# Reshaping a minibinder for a Nudix hydrolase domain

Our target was a Nudix hydrolase domain-containing protein from Nitrobacteraceae.

Target sequence: MTKASKLVAAKGGKVLLVRRRIDGRWMFPGGRKQARETAKDCLKREIREELPKLKLGRLRLWKEVTAKNKRSGRKMSDAIFIAKHAKGRLEIGDKKEIDRAVWQKPYGLSLTPTSRYIRDQLFPRKAD

Starting binder: QNEVPLNKDQAKQLAQDALEAIIALRVLGGLDSPEGLKKHQEIRQKVIDAHADFLAGKISSEEAQKRFQNAVIEQFDLLDQ

The predicted pose of the binder on its target:
């Protein structure tokens, strides 16, 4: 089972999303956990690497989500953290994995499966 | 279960999921003012009441699910303000 951490941050009714270079899908920022770090330390490390100008307030674990990775068939477990505040520029530090970072409404986008779940749970839209 | 109607355990889980989302959204929005906290409590109460009304047979499974989701949407809408 592969473990990862994801960040949910909001600003003015928009949420922070990044675009994955390999397939152009959007996702909440984060990455794979290393063996000897906590899920929270994983998130802090990934954000420092990917979005080095972003400043985060207190992180709260919202939930852990298990899903099957479509490409590999492996199970993934994502620890999903809510940041109380997020400030700073969205300058991309490590461009190997992501090529865009945007505050945006999370609709009308091709999202990775875990990010679609997060969108559906926290940011539902009335169908009518 | 992929379909409506809900049993008691499923309804409890959906109500809990809605409450957890509402709490996460309050944190995300930084809604710490007395007015913001009052609105948050009122929204949570809507989920609690809908769950109780479902268990009492006063509303359908479909109506309960609608009320849970509308409460989450209501809390999320506060982020636009």
């Amino acid at each position: 089972m592969t473990k990862a951490s994801k960040l949910v941050a909001a600003k003015g009714g928009k949420v922070l999303l990044v675009r994955r270079r390999i397939d152009g899908r959007w996702m909440f920022p984060g990455g794979r956990k290393q063996a000897r770090e906590t899920a929270k330390d994983c998130l802090k490390r990934e954000i420092r690497e990917e979005l080095p100008k972003l400043k985060l307030g207190r992180l709260r674990l919202w939930k852990e989500v298990t899903a099957k990775n479509k490409r590999s068939g492996r199970k993934m477990s994502d620890a999903i953290f809510i940041a109380k505040h997020a400030k700073g520029r969205l300058e991309i530090g490590d461009k190997k994995e992501i090529d865009r970072a945007v505050w945006q409404k999370p609709y009308g986008l091709s999202l990775t499966p875990t990010s679609r779940y997060i969108r559906d749970q926290l940011f539902p839209r009335k169908a009518d | 279960q992929n379909e409506v109607p809900l049993n008691k355990d499923q309804a409890k889980q959906l109500a809990q999921d809605a409450l957890e989302a509402i709490i996460a959204l309050r944190v995300l929005g930084g809604l710490d003012s007395p007015e913001g906290l009052k609105k948050h409590q009122e929204i949570r109460q809507k989920v609690i009441d809908a769950h109780a009304d479902f268990l009492a047979g006063k509303i359908s499974s479909e109506e309960a699910q609608k009320r849970f989701q509308n409460a989450v949407i209501e809390q999320f809408d506060l982020l636009d303000q």

Every structure and binding effect here was computed, and none was measured.

## Trial 1

Let's begin with Gln69His, in the binder's third helix, where glutamine rested against target Pro124. According to the structural model, the swap left binding essentially unaffected, so the starting design remained the running best. Histidine kept that contact and hydrogen-bonded to the backbone of target Arg125, with no evident benefit.

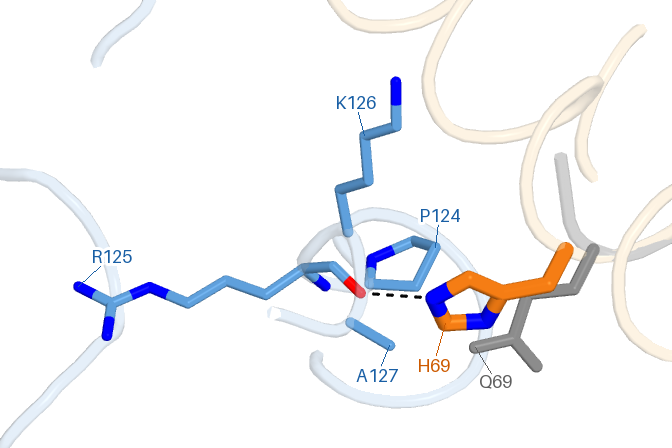
Gln69His near target Pro124, Arg125, Lys126 and Ala127, with the old side chain gray, the new one orange and target residues blue. Only one of the repeated predictions is pictured each time, with dashes for its possible hydrogen bonds; the description keeps to bonds found in a majority of the models.

## Trial 2

Next came Leu28Ser with Asp80Phe. Leu28, in the binder's first helix, nestled among target Val8, Ala9, Ala10, Ile82 and Phe123, while Asp80, in the third, formed a salt bridge with target Lys105. After these swaps, the binder was predicted to hold on far more loosely than the running best. No reliable pose emerged. Serine probably left a greasy patch unfilled, though either swap could have hurt.

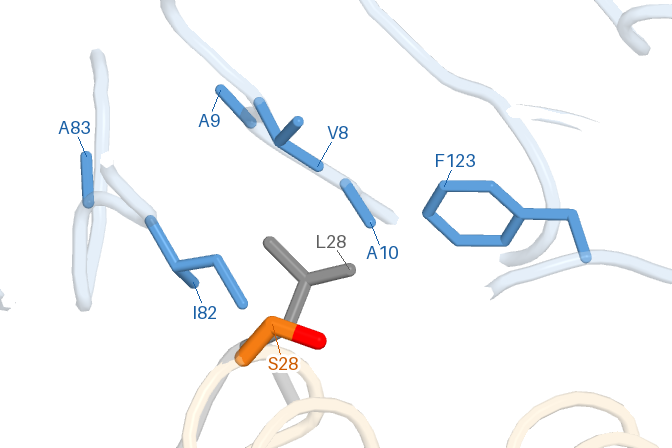
Leu28Ser among target Val8, Ala9, Ala10, Ile82 and Phe123.

## Trial 3

Now consider Ala21Gly with Leu79Pro. Binder Ala21 grazed target Trp62, Gln121 and Leu122, and binder Leu79 brushed target Ala10, Gly12 and Gly13. When modeled, the pair appeared to impair binding severely, and the binder could not be placed with confidence. Glycine and proline both tend to destabilize helices, so the fold itself may have suffered.

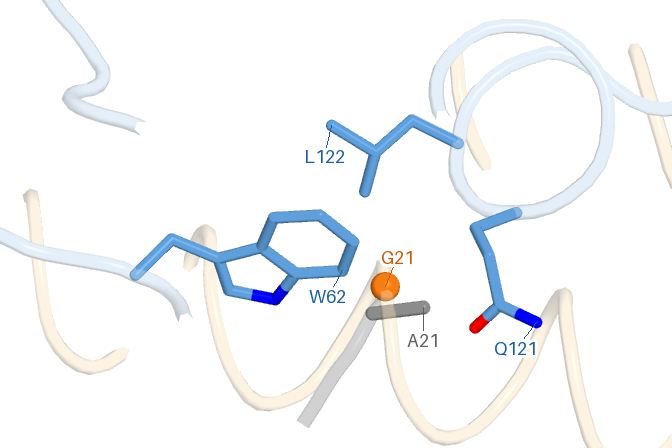
Ala21Gly beside target Trp62, Gln121 and Leu122.

## Trial 4

Glu20Val and Val27Leu both altered the first helix, where glutamate skimmed target Trp62 and Lys63 and valine leaned on target Arg60. In the prediction, this variant performed far worse than the running best. Val20 only brushed Trp62, and Leu27 scarcely reached target Arg60 and Lys84. Poorer packing at Arg60 may have contributed, despite a new salt bridge from binder Asp17 to target Lys63.

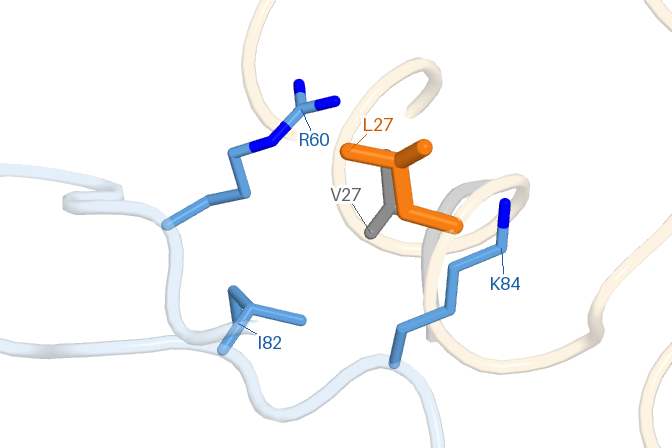
Val27Leu near target Arg60, Ile82 and Lys84.

## Trial 5

Glu3Phe changed a binder loop residue with no steady partner, and Asp80Ser replaced the aspartate paired with target Lys105. The mutant was expected to bind more avidly than the running best, and both swaps were carried forward.

Ser80 only grazed target Gly13 and Lys105, Phe3 found no lasting contact, and binder Val27 picked up target Ile82. That salt bridge was apparently dispensable, but we cannot say which swap helped.

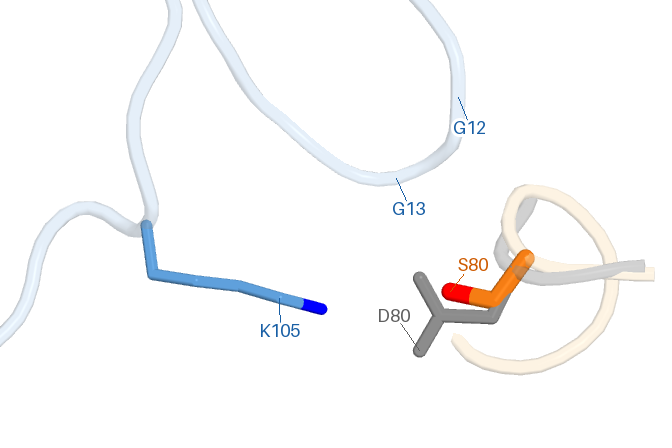
Asp80Ser beside target Gly12, Gly13 and Lys105.

## Trial 6

Phe76Glu replaced a third-helix ring that lay against target Phe123. Grafting it onto the running best greatly loosened its predicted grip, leaving no trustworthy pose. A likely reason is that glutamate brought a negative charge, costly to strip of water, up against a nonpolar surface.

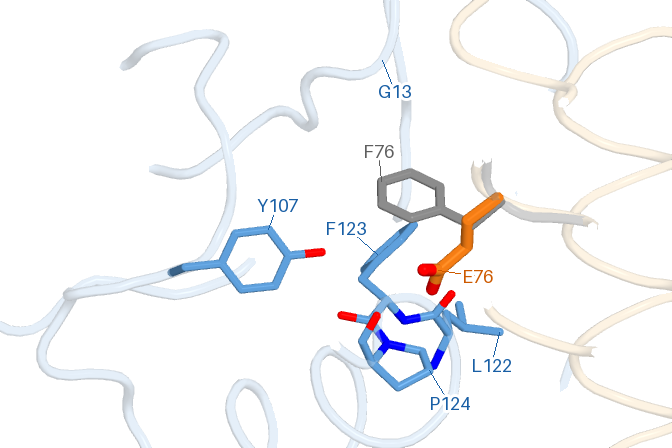
Phe76Glu, laid onto the earlier design's pose, near target Tyr107, Phe123 and Pro124.

## Trial 7

Phe76Lys replaced that same ring beside target Phe123. According to the structural model, it increased binding, and it joined the running best.

Lysine kept the Phe123 contact and added hydrogen bonds to target Tyr107 and the backbone of target Pro124. Its long hydrocarbon stem probably stood in for the ring, while its tip donated hydrogen bonds that neither phenylalanine nor glutamate could offer.

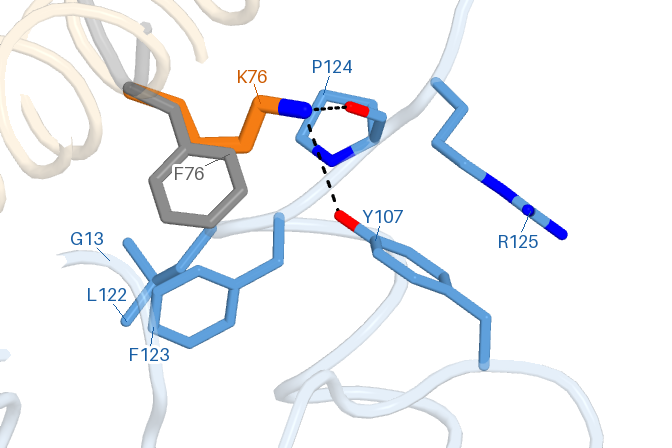
Phe76Lys near target Tyr107, Phe123 and Pro124.

## Trial 8

Back on the first helix, Asp17Asn came with Val27Ala. The aspartate had paired with target Lys63, and the valine had touched target Arg60 and Ile82. Afterward, the modeled binder held on far more loosely than the running best. It adopted a different pose, with Asn17 lacking a steady partner and Ala27 against target Phe123. The old residues may together have kept the helix in register.

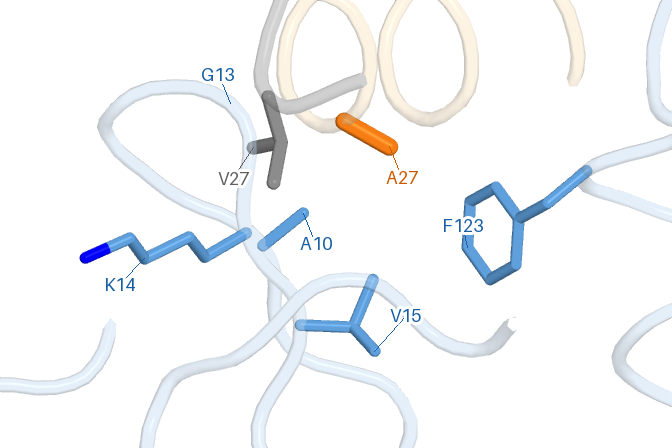
Val27Ala, with the old binder laid onto the variant's pose, near target Ala10, Gly13, Lys14, Val15 and Phe123.

## Trial 9

Glu20Ile replaced the glutamate at the fringe of target Trp62 and Lys63. When modeled, it appeared to impair binding sharply. Isoleucine settled against Trp62, but binder Val27 lost target Arg60. As with valine at position 20 earlier, a branched nonpolar side chain may have nudged the helix out of place.

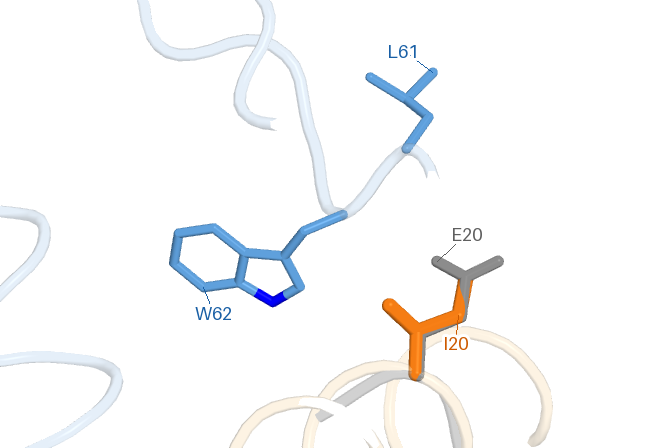
Glu20Ile, with the old binder laid onto the variant's pose, beside target Leu61 and Trp62.

## Trial 10

Ala21Ile and Asn70Arg changed two light contacts, the alanine's with target Trp62, Gln121 and Leu122, and the asparagine's with target Lys126. This variant was computed to perform worse than the running best. Ile21 pressed against Trp62 and Leu122, Arg70 had no stable partner, and binder Leu25 lost target Phe123. The bulkier isoleucine may have propped the helix away, though neither swap was tested alone.

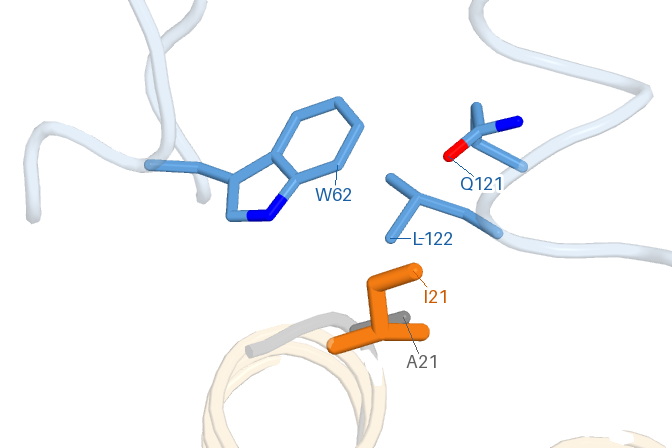
Ala21Ile beside target Trp62, Gln121 and Leu122.

## Trial 11

Gln69Met and Val72Trp sat a turn apart on the third helix. The glutamine by now only brushed target Pro124 and Arg125, while the valine rested on Pro124. The mutant was expected to bind far less avidly than the running best. Both newcomers touched Pro124, and Trp72 met target Gln121 and hydrogen-bonded to its backbone. Yet binder Ala24 lost target Ile82, suggesting that added bulk disturbed the wider fit.

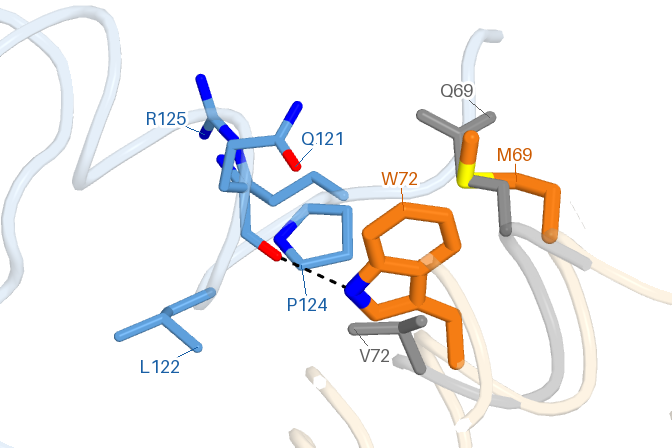
Val72Trp and Gln69Met near target Gln121, Leu122, Pro124 and Arg125.

## Trial 12

Ser80His enlarged a residue that skimmed target Gly12, Gly13 and Lys105. Grafting it onto the running best loosened its computed grip. Histidine lay against Gly13, which doesn't itself explain the loss; perhaps this target loop better accommodated a small neighbor.

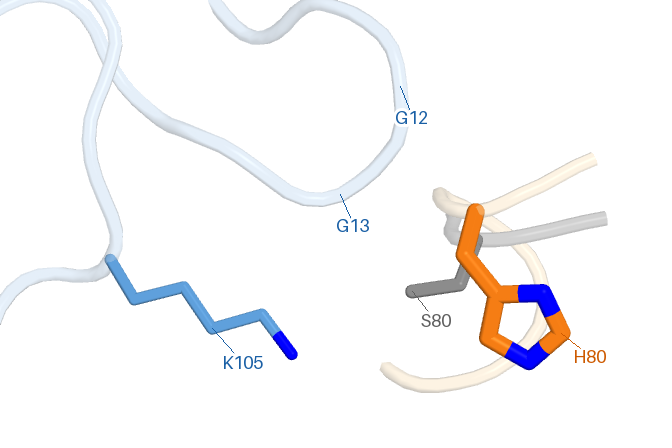
Ser80His beside target Gly12, Gly13 and Lys105.

## Trial 13

Leu25Phe came with Ile73Glu. The leucine had met target Leu122 and Phe123, and the isoleucine had lain along target Pro124, Arg125 and Lys126. After both swaps, the binder was predicted to hold on far more loosely than the running best, and its placement was uncertain. Crowding by the ring, the new charge, or both could have been responsible.

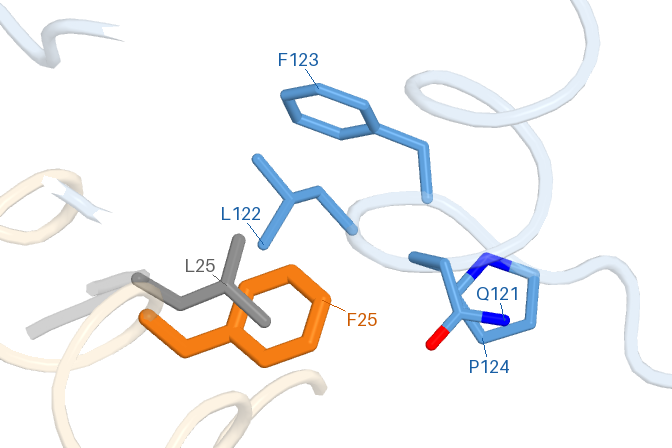
Leu25Phe near target Gln121, Leu122, Phe123 and Pro124.

## Trial 14

Now take Ala24Val with Val27Asp. Binder Ala24 sat against target Trp62 and Ile82, and binder Val27 against target Arg60 and Ile82. When modeled, the pair appeared to leave binding about the same, and neither was kept. Val24 additionally reached target Leu122, while Asp27 traded its packing for a salt bridge with Arg60. Gains and losses may have canceled.

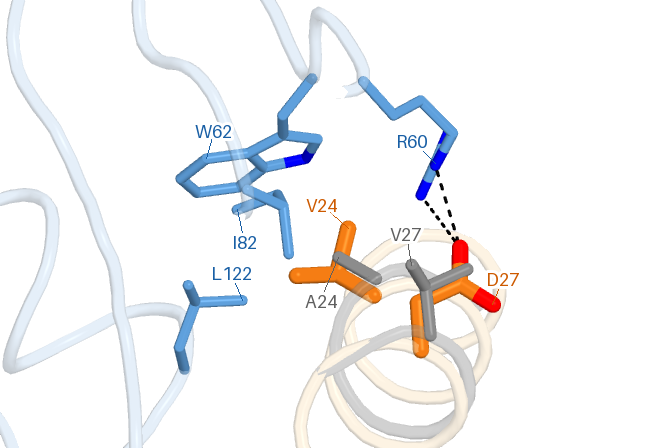
Ala24Val and Val27Asp near target Arg60, Trp62, Ile82 and Leu122.

## Trial 15

Glu20Arg reversed the charge of the residue grazing target Trp62 and Lys63. In the prediction, this variant performed on par with the running best, which stayed unchanged. Arginine lay against Trp62 but brought its positive charge near Lys63. Recalling valine and isoleucine, we can infer that a flexible, polar side chain mattered more here than the sign of its charge.

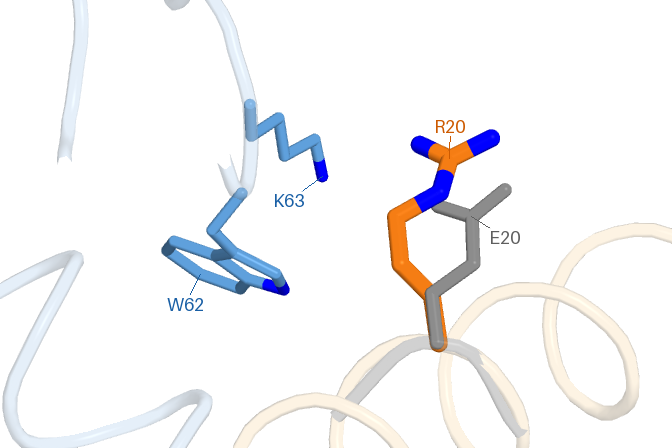
Glu20Arg beside target Trp62 and Lys63.

## Trial 16

Ile73Glu returned alone, replacing the isoleucine along target Pro124, Arg125 and Lys126. The mutant was expected to bind far less avidly than the running best. Glutamate kept Arg125 and Lys126, even hydrogen-bonding to the latter's backbone, but lost Pro124. Nonpolar contact with that proline probably counted for more. Notice that this swap could have sufficed for trial 13's result, leaving Leu25Phe unresolved.

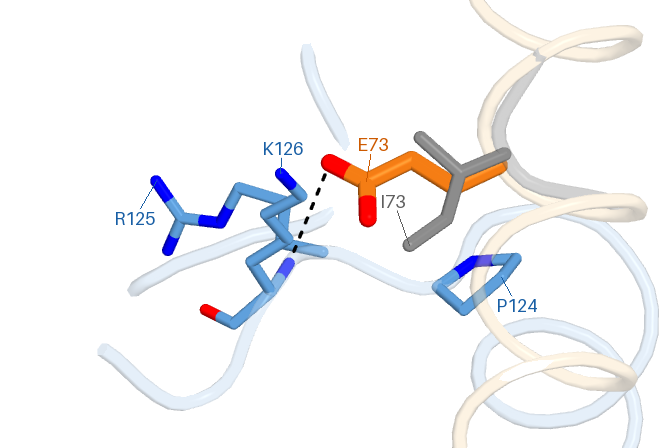
Ile73Glu along target Pro124, Arg125 and Lys126.

## Trial 17

Leu6Ile changed a binder loop residue without a steady partner, and Ile73Ala shortened the side chain along target Pro124, Arg125 and Lys126. Grafting both onto the running best improved its predicted grip, and both were kept.

Ile6 stayed unengaged, while Ala73 retained Pro124 and Lys126. Binder Phe3 and Lys66 reached target Ala127, and binder Gln69 hydrogen-bonded to the Arg125 backbone, although binder Val27 lost target Ile82. Alanine may have let the target's tail settle closer, but its effect was not isolated.

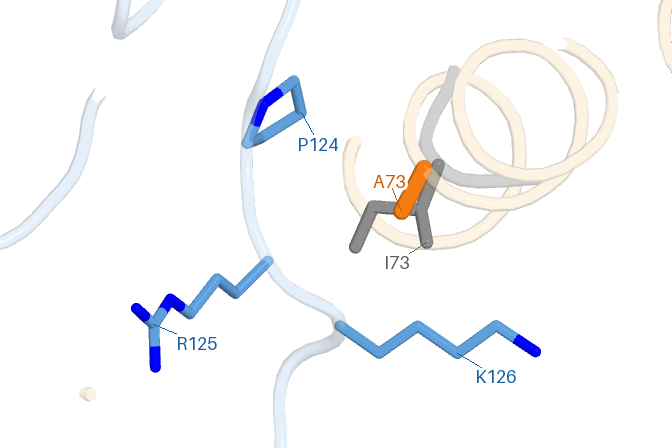
Ile73Ala along target Pro124, Arg125 and Lys126.

## What this target wants from a binder

The best design overall carried Glu3Phe, Leu6Ile, Ile73Ala, Phe76Lys and Asp80Ser. It was predicted to bind far better than the start, with a confidently modeled interface.

Final binder: QNFVPINKDQAKQLAQDALEAIIALRVLGGLDSPEGLKKHQEIRQKVIDAHADFLAGKISSEEAQKRFQNAVAEQKDLLSQ

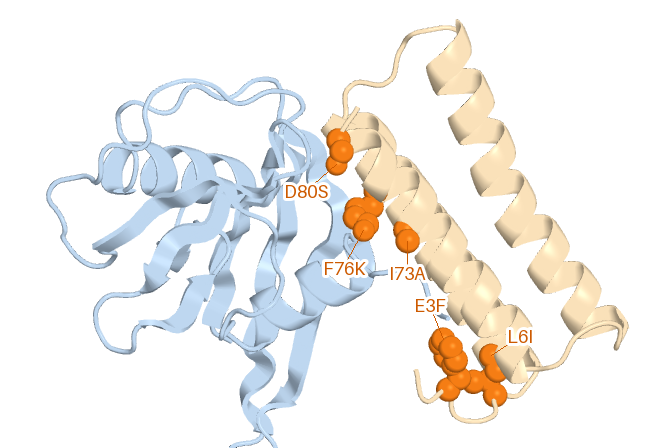
The whole final complex, with the target pale blue, the binder pale orange and side chains that differ from the start as orange spheres.

On the binder's first helix, the predictions favored designs with a snug nonpolar face: Ala24 against target Trp62 and Ile82, Leu25 against target Leu122 and Phe123, and Leu28 in the patch around target Val8 and Ile82. Binder Asp17 and Asp32 flanked it with salt bridges to target Lys63 and Lys84. Position 27 did best when engaging target Arg60, and position 20 when flexible and polar.

On the third helix, they favored modest nonpolar residues at 72 and 73 against target Pro124, lysine at 76 to reach target Phe123 and Tyr107, and a small serine at 80.

They disfavored glutamate at 73 or 76, branched nonpolar residues at 20, and combinations that introduced helix breakers or added bulk at 21 or 72. Several variants gained a contact locally and lost one elsewhere, so judge each swap by the whole modeled interface.